# Reading a minibinder's interface with an SRPBCC protein

The binder covers a surface of tryptophans, other aromatic residues and polar groups, drawn from the helices, strands and loops of an SRPBCC domain-containing protein from Ornithinimicrobiaceae.

Target sequence: MPVAAPPGGPIVTTNHTPVDDFTELVVHQQVAAPIADVWAAWTTVEGLVRWWWPHWPDTIYEMEAISGGRWSARSEEGQTGVEGEVVSVDEPHVLELTWRWDSEDSEDAVRVELAEIDGGTSVTVRHRTPSSGQDDYRQGWEFVLGNLQAALEAEAGAEAAT

Starting binder, 75 residues: RRRRHRAAIWSLQGYMNATTMEALGEEDEEELREFLRSLIRELREREEDDENWEELAEELKRRLQEKVEELLARQ

Structure prediction before any mutation:
Amino acid sequence: MPVAAPPGGPIVTTNHTPVDDFTELVVHQQVAAPIADVWAAWTTVEGLVRWWWPHWPDTIYEMEAISGGRWSARSEEGQTGVEGEVVSVDEPHVLELTWRWDSEDSEDAVRVELAEIDGGTSVTVRHRTPSSGQDDYRQGWEFVLGNLQAALEAEAGAEAAT
Amino acid sequence: RRRRHRAAIWSLQGYMNATTMEALGEEDEEELREFLRSLIRELREREEDDENWEELAEELKRRLQEKVEELLARQ
């Protein structure tokens, strides 16, 4: 892409190589829980089992929350699975993953951002994919993030209600 | 365009949230899971019908929502 300069600057010609279209979906969720609890929910198998696919109790999880580690979730009953690599970790704020559905060639990038807010934690998921179907990805993320919220807040709410 | 069958299956599961599953008795939970498995099989059997895939997926989401409402009403 040539540099758009004020009048008088040289135009730099660049080689434009066609690239696959990528779009970035951004989903937000607030969770009334401490950031350390939200981080653990994302970065441990014990955490993931409570919220990712709880309706498939046979799901096997892997999560090595270090750069170069593996992650996956796979259910035989649900005939579904996803896997990838942990690209980077900046505890307790950032988890970056690659994402590939079983039987599909598309490899996506996912960045999870956590921030402390008044009364809890803000979760932002950025999912970059060359695939179409943004509404399905939005619905999927809203589903699992709603599970995350419910799981962590049920613990806090049960204590407060008693 | 890349196939998005897995994302559609993932979004279909959105009706199986934790609050719903916690509200159901064990037998009703299993009934809902079997119903979802049947819908997923229907989607996978129709994978080659790209022209109608999105319409089918949306119809199955409606059927799943109705099933959830039915089971919750039994409680």

All structures and binding effects here come from computation, with nothing measured. Each candidate is made from, and compared with, the best design so far. Residues belong to the binder unless marked as the target's.

## The first helix and the residues that follow

Problem: Is Met16Lys likely to make the binder stickier?

Solution: No, likely far less sticky. Met16, in a loop, rests against target His55; with lysine, no reliable binding pose emerges. A charge may be a poor substitute for methionine's greasy contact with the ring.

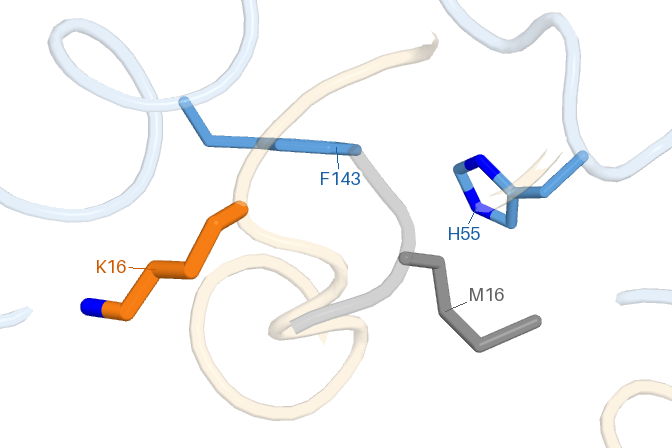
Met16Lys overlaid on the earlier pose near target His55 and Phe143, with the old side chain gray, the new one orange and target residues blue. Only one of the repeated predictions is pictured each time, with dashes for its possible hydrogen bonds; the text follows the consensus of the predictions, so the two can differ.

Problem: Is the effect of Ala18Gly on affinity positive, negative or null?

Solution: About null, by prediction, so alanine stays. This second-helix position hydrogen-bonds to target Asn147 through its backbone, which glycine does too.

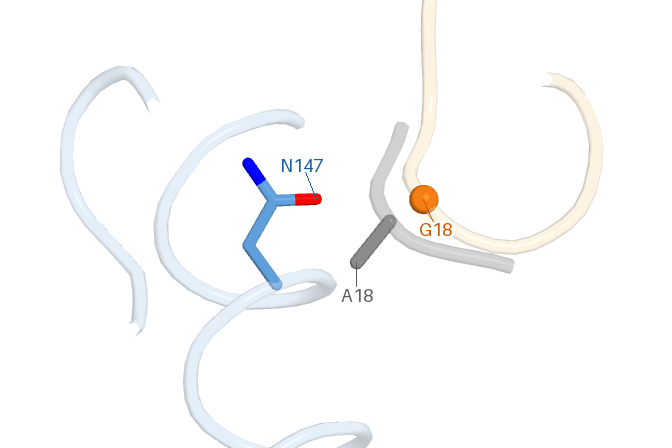
Ala18Gly beside target Asn147.

Problem: Does Ser11Arg reduce affinity?

Solution: Yes, predicted affinity decreases. Both first-helix side chains lie against target Asp136 and Gln139, but arginine loses serine's hydrogen bond to Asp136 and forms no salt bridge. Lys61 also loses its bond to target Gln139. Arginine may be too long for this spot.

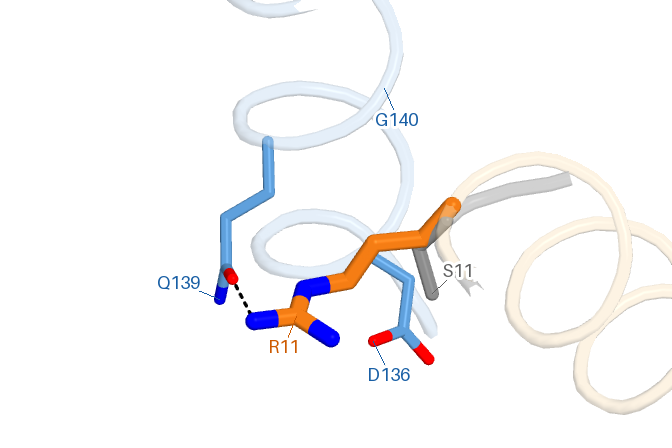
Ser11Arg with target Asp136, Gln139 and Gly140.

Problem: Should we worry that Ala7Lys might harm binding?

Solution: Yes, binding is predicted to worsen. Ala7, in the first helix, sits against target Tyr137. Lysine keeps that contact, adds target Asp136 and hydrogen-bonds to the backbone of target Ser132. These gains leave the decline unexplained, though crowding is possible.

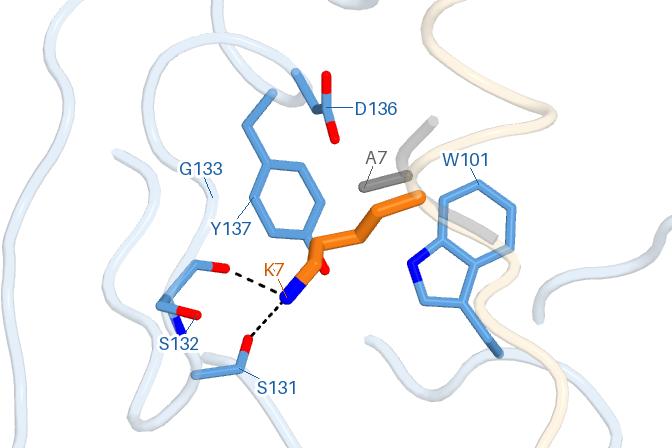
Ala7Lys near target Ser132, Asp136 and Tyr137.

Problem: Is the Trp10Leu candidate better, worse or tied?

Solution: Far worse, in the prediction. Trp10 nestles among target Trp52, Trp99, Trp101, Tyr137, Gly140, Trp141 and Val144. With leucine, the binder has no dependable placement. The smaller side chain probably cannot fill this aromatic pocket.

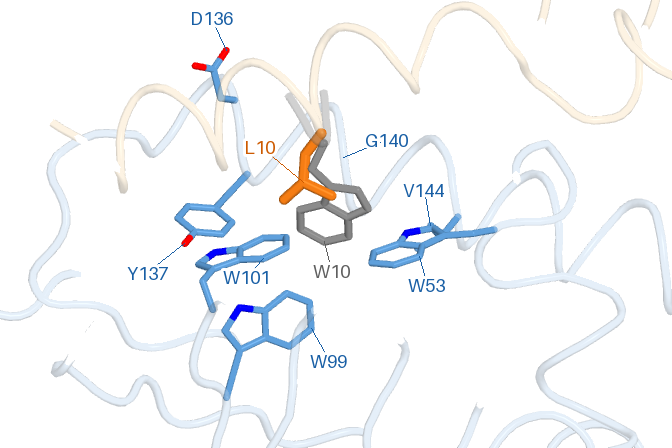
Trp10Leu among target Trp99, Trp101, Tyr137 and Val144.

Problem: Is Asn17Arg likely to tighten binding?

Solution: No, it likely loosens it. Asn17, in a loop, leans on target Phe143, whereas arginine only grazes target Glu142, Phe143 and Asn147. The longer side chain seems to give up a close fit without gaining a charge pair.

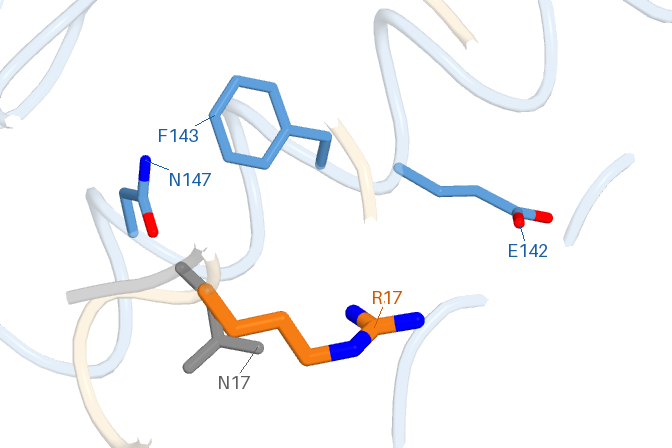
Asn17Arg near target Glu142, Phe143 and Asn147.

## The N-terminal loop and the surface around target Asp136

Problem: Is the effect of Arg4Asn positive, negative or null?

Solution: Strongly positive, by prediction, and this becomes the best design so far. Arg4, in the N-terminal loop, lies against target Ser132; asparagine only brushes nearby residues. However, Arg2 and Arg3 gain backbone hydrogen bonds to target Ser132, and Arg3 forms a salt bridge with target Asp136. The shorter residue apparently lets its neighbours settle onto the target.

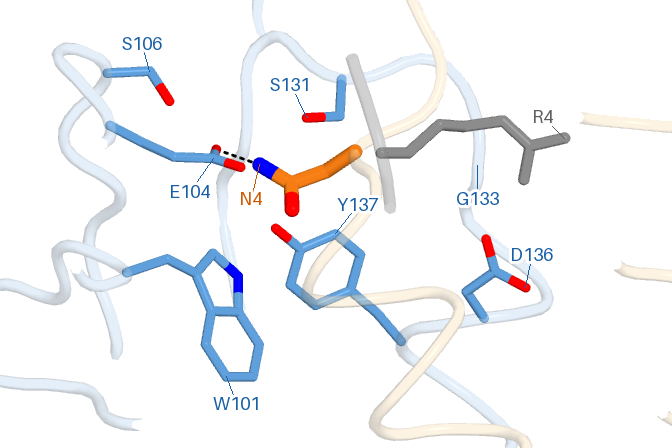
Arg4Asn near target Glu104, Ser131, Asp136 and Tyr137.

Problem: Do Arg3Ser, Asn4Arg and Trp10Phe together reduce affinity?

Solution: Yes, predicted affinity falls sharply. Ser3 trades arginine's links to target Ser132 and Asp136 for a backbone bond to target Glu104, and the restored Arg4 makes only glancing contact. Phe10 still occupies the aromatic pocket, while Gln13 loses its hydrogen bond to target His55. No single mutation can be blamed.

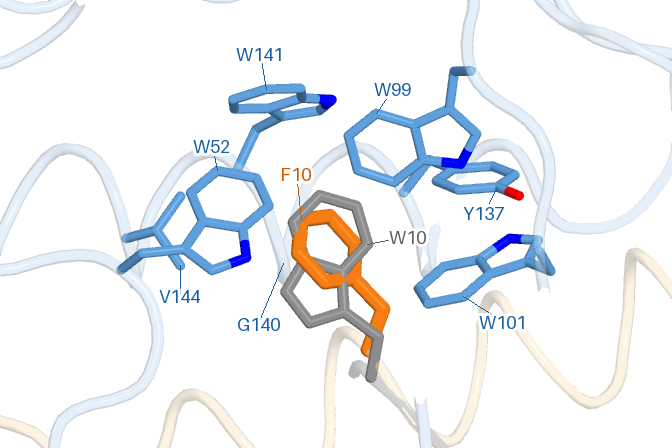
Trp10Phe among target Trp52, Trp99, Trp101, Tyr137 and Trp141.

Problem: Is there reason to fear that Arg3Glu harms binding?

Solution: Yes, binding is predicted to worsen greatly. Glutamate hydrogen-bonds to target Ser106, but the salt bridge to target Asp136 disappears, as do the backbone bonds from positions 2 and 3 to target Ser132. Losing the positive charge plausibly unseats the loop.

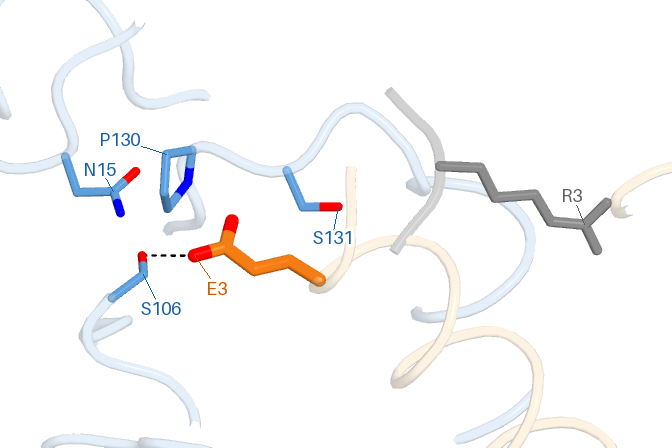
Arg3Glu near target Ser106, Pro130 and Ser131, with the old binder overlaid on the new pose.

Problem: Does Lys61Ile come out better, worse or tied?

Solution: Much worse, as modelled. From the fourth helix, Lys61 makes a salt bridge with target Asp136 and a hydrogen bond to target Gln139. Isoleucine, shorter and nonpolar, can make neither and has no lasting contact with the target.

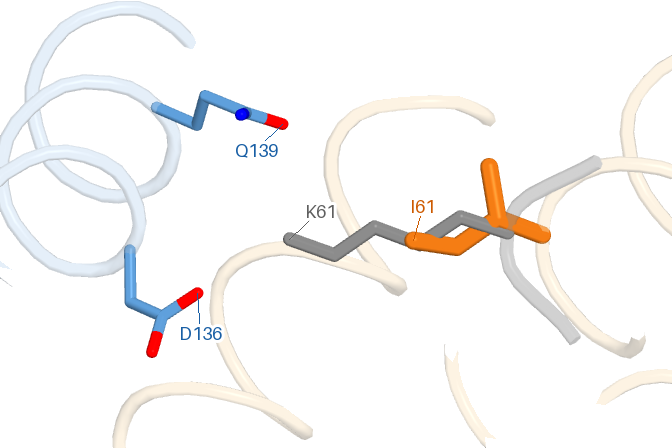
Lys61Ile near target Asp136 and Gln139.

Problem: Is Ser11Val likely to make the binder stickier?

Solution: Yes, likely stickier, and valine is carried forward. It gives up the hydrogen bond to target Asp136 but still lies against that residue and target Gln139. Tyr15 now meets target Phe143, and the Arg1 and Met16 backbones bond to target Ser132 and His55, respectively. Since arginine loses the same bond and fares worse, compact shape seems to matter more than hydrogen bonding here.

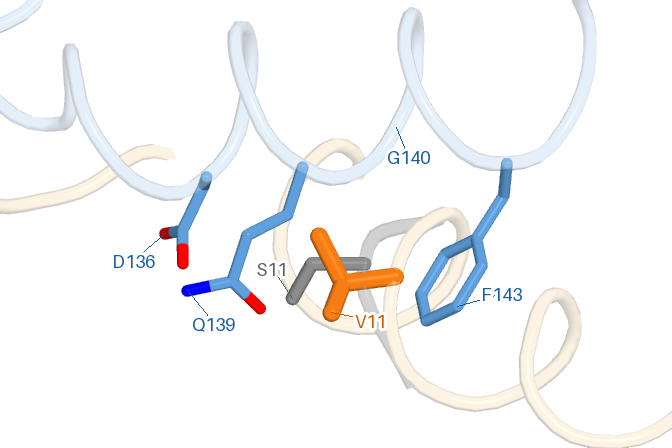
Ser11Val with target Asp136, Gln139, Gly140 and Phe143.

Problem: Is the effect of Ile9Val positive, negative or null?

Solution: Strongly negative, by prediction. Neither side chain at this first-helix position holds a contact with the target. Yet Asn4 and Met16 lose hydrogen bonds to target Glu104 and His55, respectively, and Ala18 no longer rests against target Asn147. The cause may be indirect, perhaps altered packing within the binder.

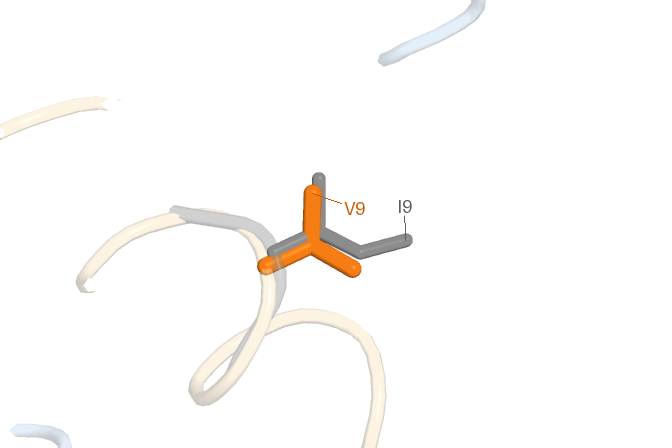
Ile9Val, with no target residue near enough to draw.

Problem: Does Arg3Val reduce affinity?

Solution: Yes, computed affinity drops steeply. Arginine bonds to target Ser132, lies on target Gly133 and pairs with target Asp136; valine merely skims Ser132. Lys61 regains a salt bridge to target Asp136, apparently without compensating. As with glutamate, the result suggests that position 3 needs a long, positive side chain.

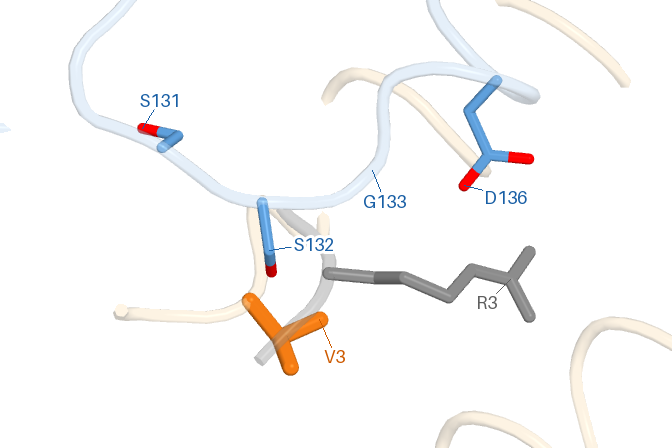
Arg3Val near target Ser131, Ser132, Gly133 and Asp136.

## The edges of the interface

Problem: Should we worry about combining Arg1Leu, Arg37Tyr and Ile40Phe?

Solution: Yes, binding is predicted to be far poorer. Beforehand, Arg1 hydrogen-bonds to target Pro130 and Ser132. In the third helix, Arg37 and Ile40 lie against target Trp56, and Arg37 pairs with target Glu77. The candidate yields no trustworthy pose. Lost charges or bulky rings could be responsible, but the mutations are not tested separately.

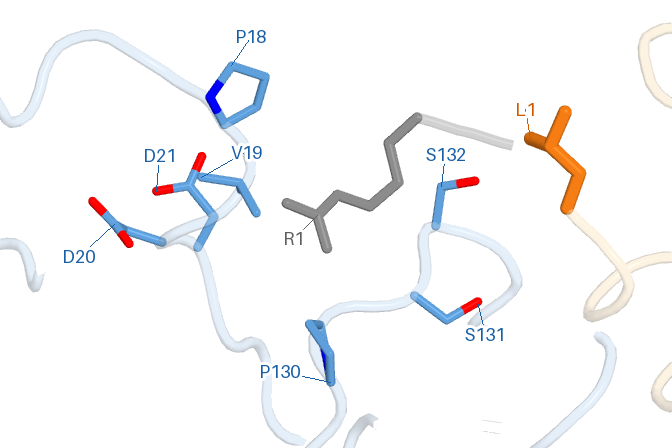
Arg1Leu overlaid on the earlier pose near target Pro130, Ser131 and Ser132.

Problem: Is Arg6Gly better, worse or tied?

Solution: Roughly tied in the prediction, so it is not adopted. Arg6, in the first helix, lies on target Trp101 and bonds to the backbone of target Asp102. Glycine makes little contact, but the His5 backbone gains a bond to target Glu104 and Ile40 reaches target Gln79, perhaps offsetting the loss.

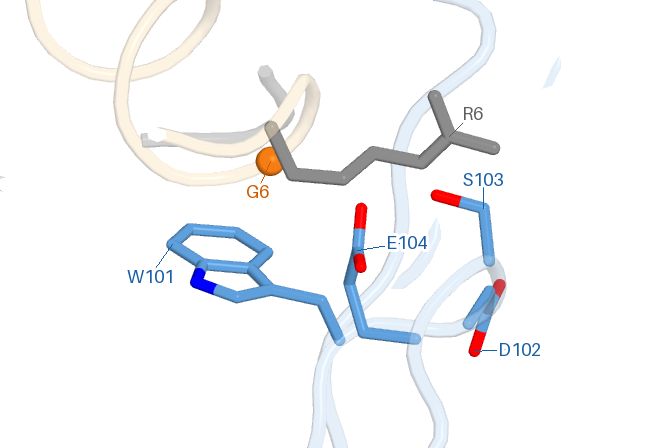
Arg6Gly near target Trp101, Asp102, Ser103 and Glu104.

Problem: Are Arg6Gly, Gly14Ser and Ala18Ile together likely to tighten binding?

Solution: Yes, likely tighter, and all three are kept. Gly6 again gives up arginine's contacts. Where Gly14 only brushes target Phe143, serine rests against it and hydrogen-bonds to target Gln139. Ile18 keeps alanine's contacts with target Asn147 and extends to target Pro54 and Ala150. Asn4 also trades its bond to target Glu104 for bonds to target Ser131 and Tyr137. Because Arg6Gly alone is about neutral, the gain probably involves position 14, position 18 or both.

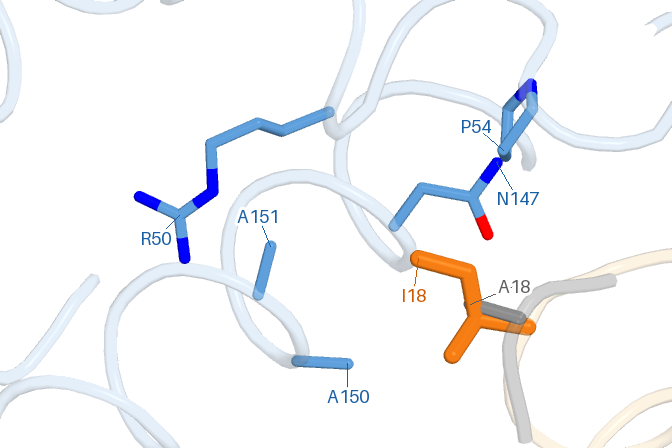
Ala18Ile near target Pro54, Asn147 and Ala150.

## What this target wants

The best design overall carries Arg4Asn, Arg6Gly, Ser11Val, Gly14Ser and Ala18Ile. Its interface is modelled with confidence, and it is predicted to bind far better than the starting binder.

Final sequence: RRRNHGAAIWVLQSYMNITTMEALGEEDEEELREFLRSLIRELREREEDDENWEELAEELKRRLQEKVEELLARQ

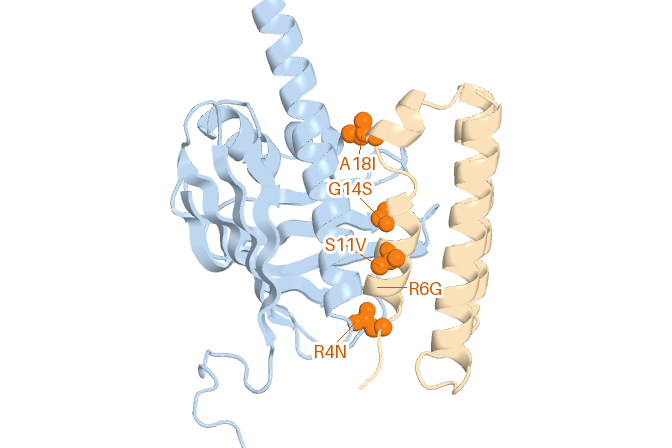
The final complex, with the target pale blue, the binder pale orange and side chains that differ from the start as orange spheres.

The predictions favor tryptophan at position 10, filling the target's aromatic pocket, with compact Ala7 and Val11 alongside. They favor Arg3 paired with target Asp136, and the shorter asparagine at position 4. Met16 against target His55 and Asn17 against target Phe143 are worth keeping. Ser14 and Ile18 add contacts, though their benefit is seen only in combination. Gln13 and the third helix hold target Trp56, while position 6 can do without a side chain.

The predictions argue against long, positive side chains at positions 4, 7, 11, 16 and 17, against leucine at 10, and against removing the positive charge at 3. They also warn against isoleucine in place of Lys61 and valine in place of Ile9, although neither position holds a steady target contact in the final model.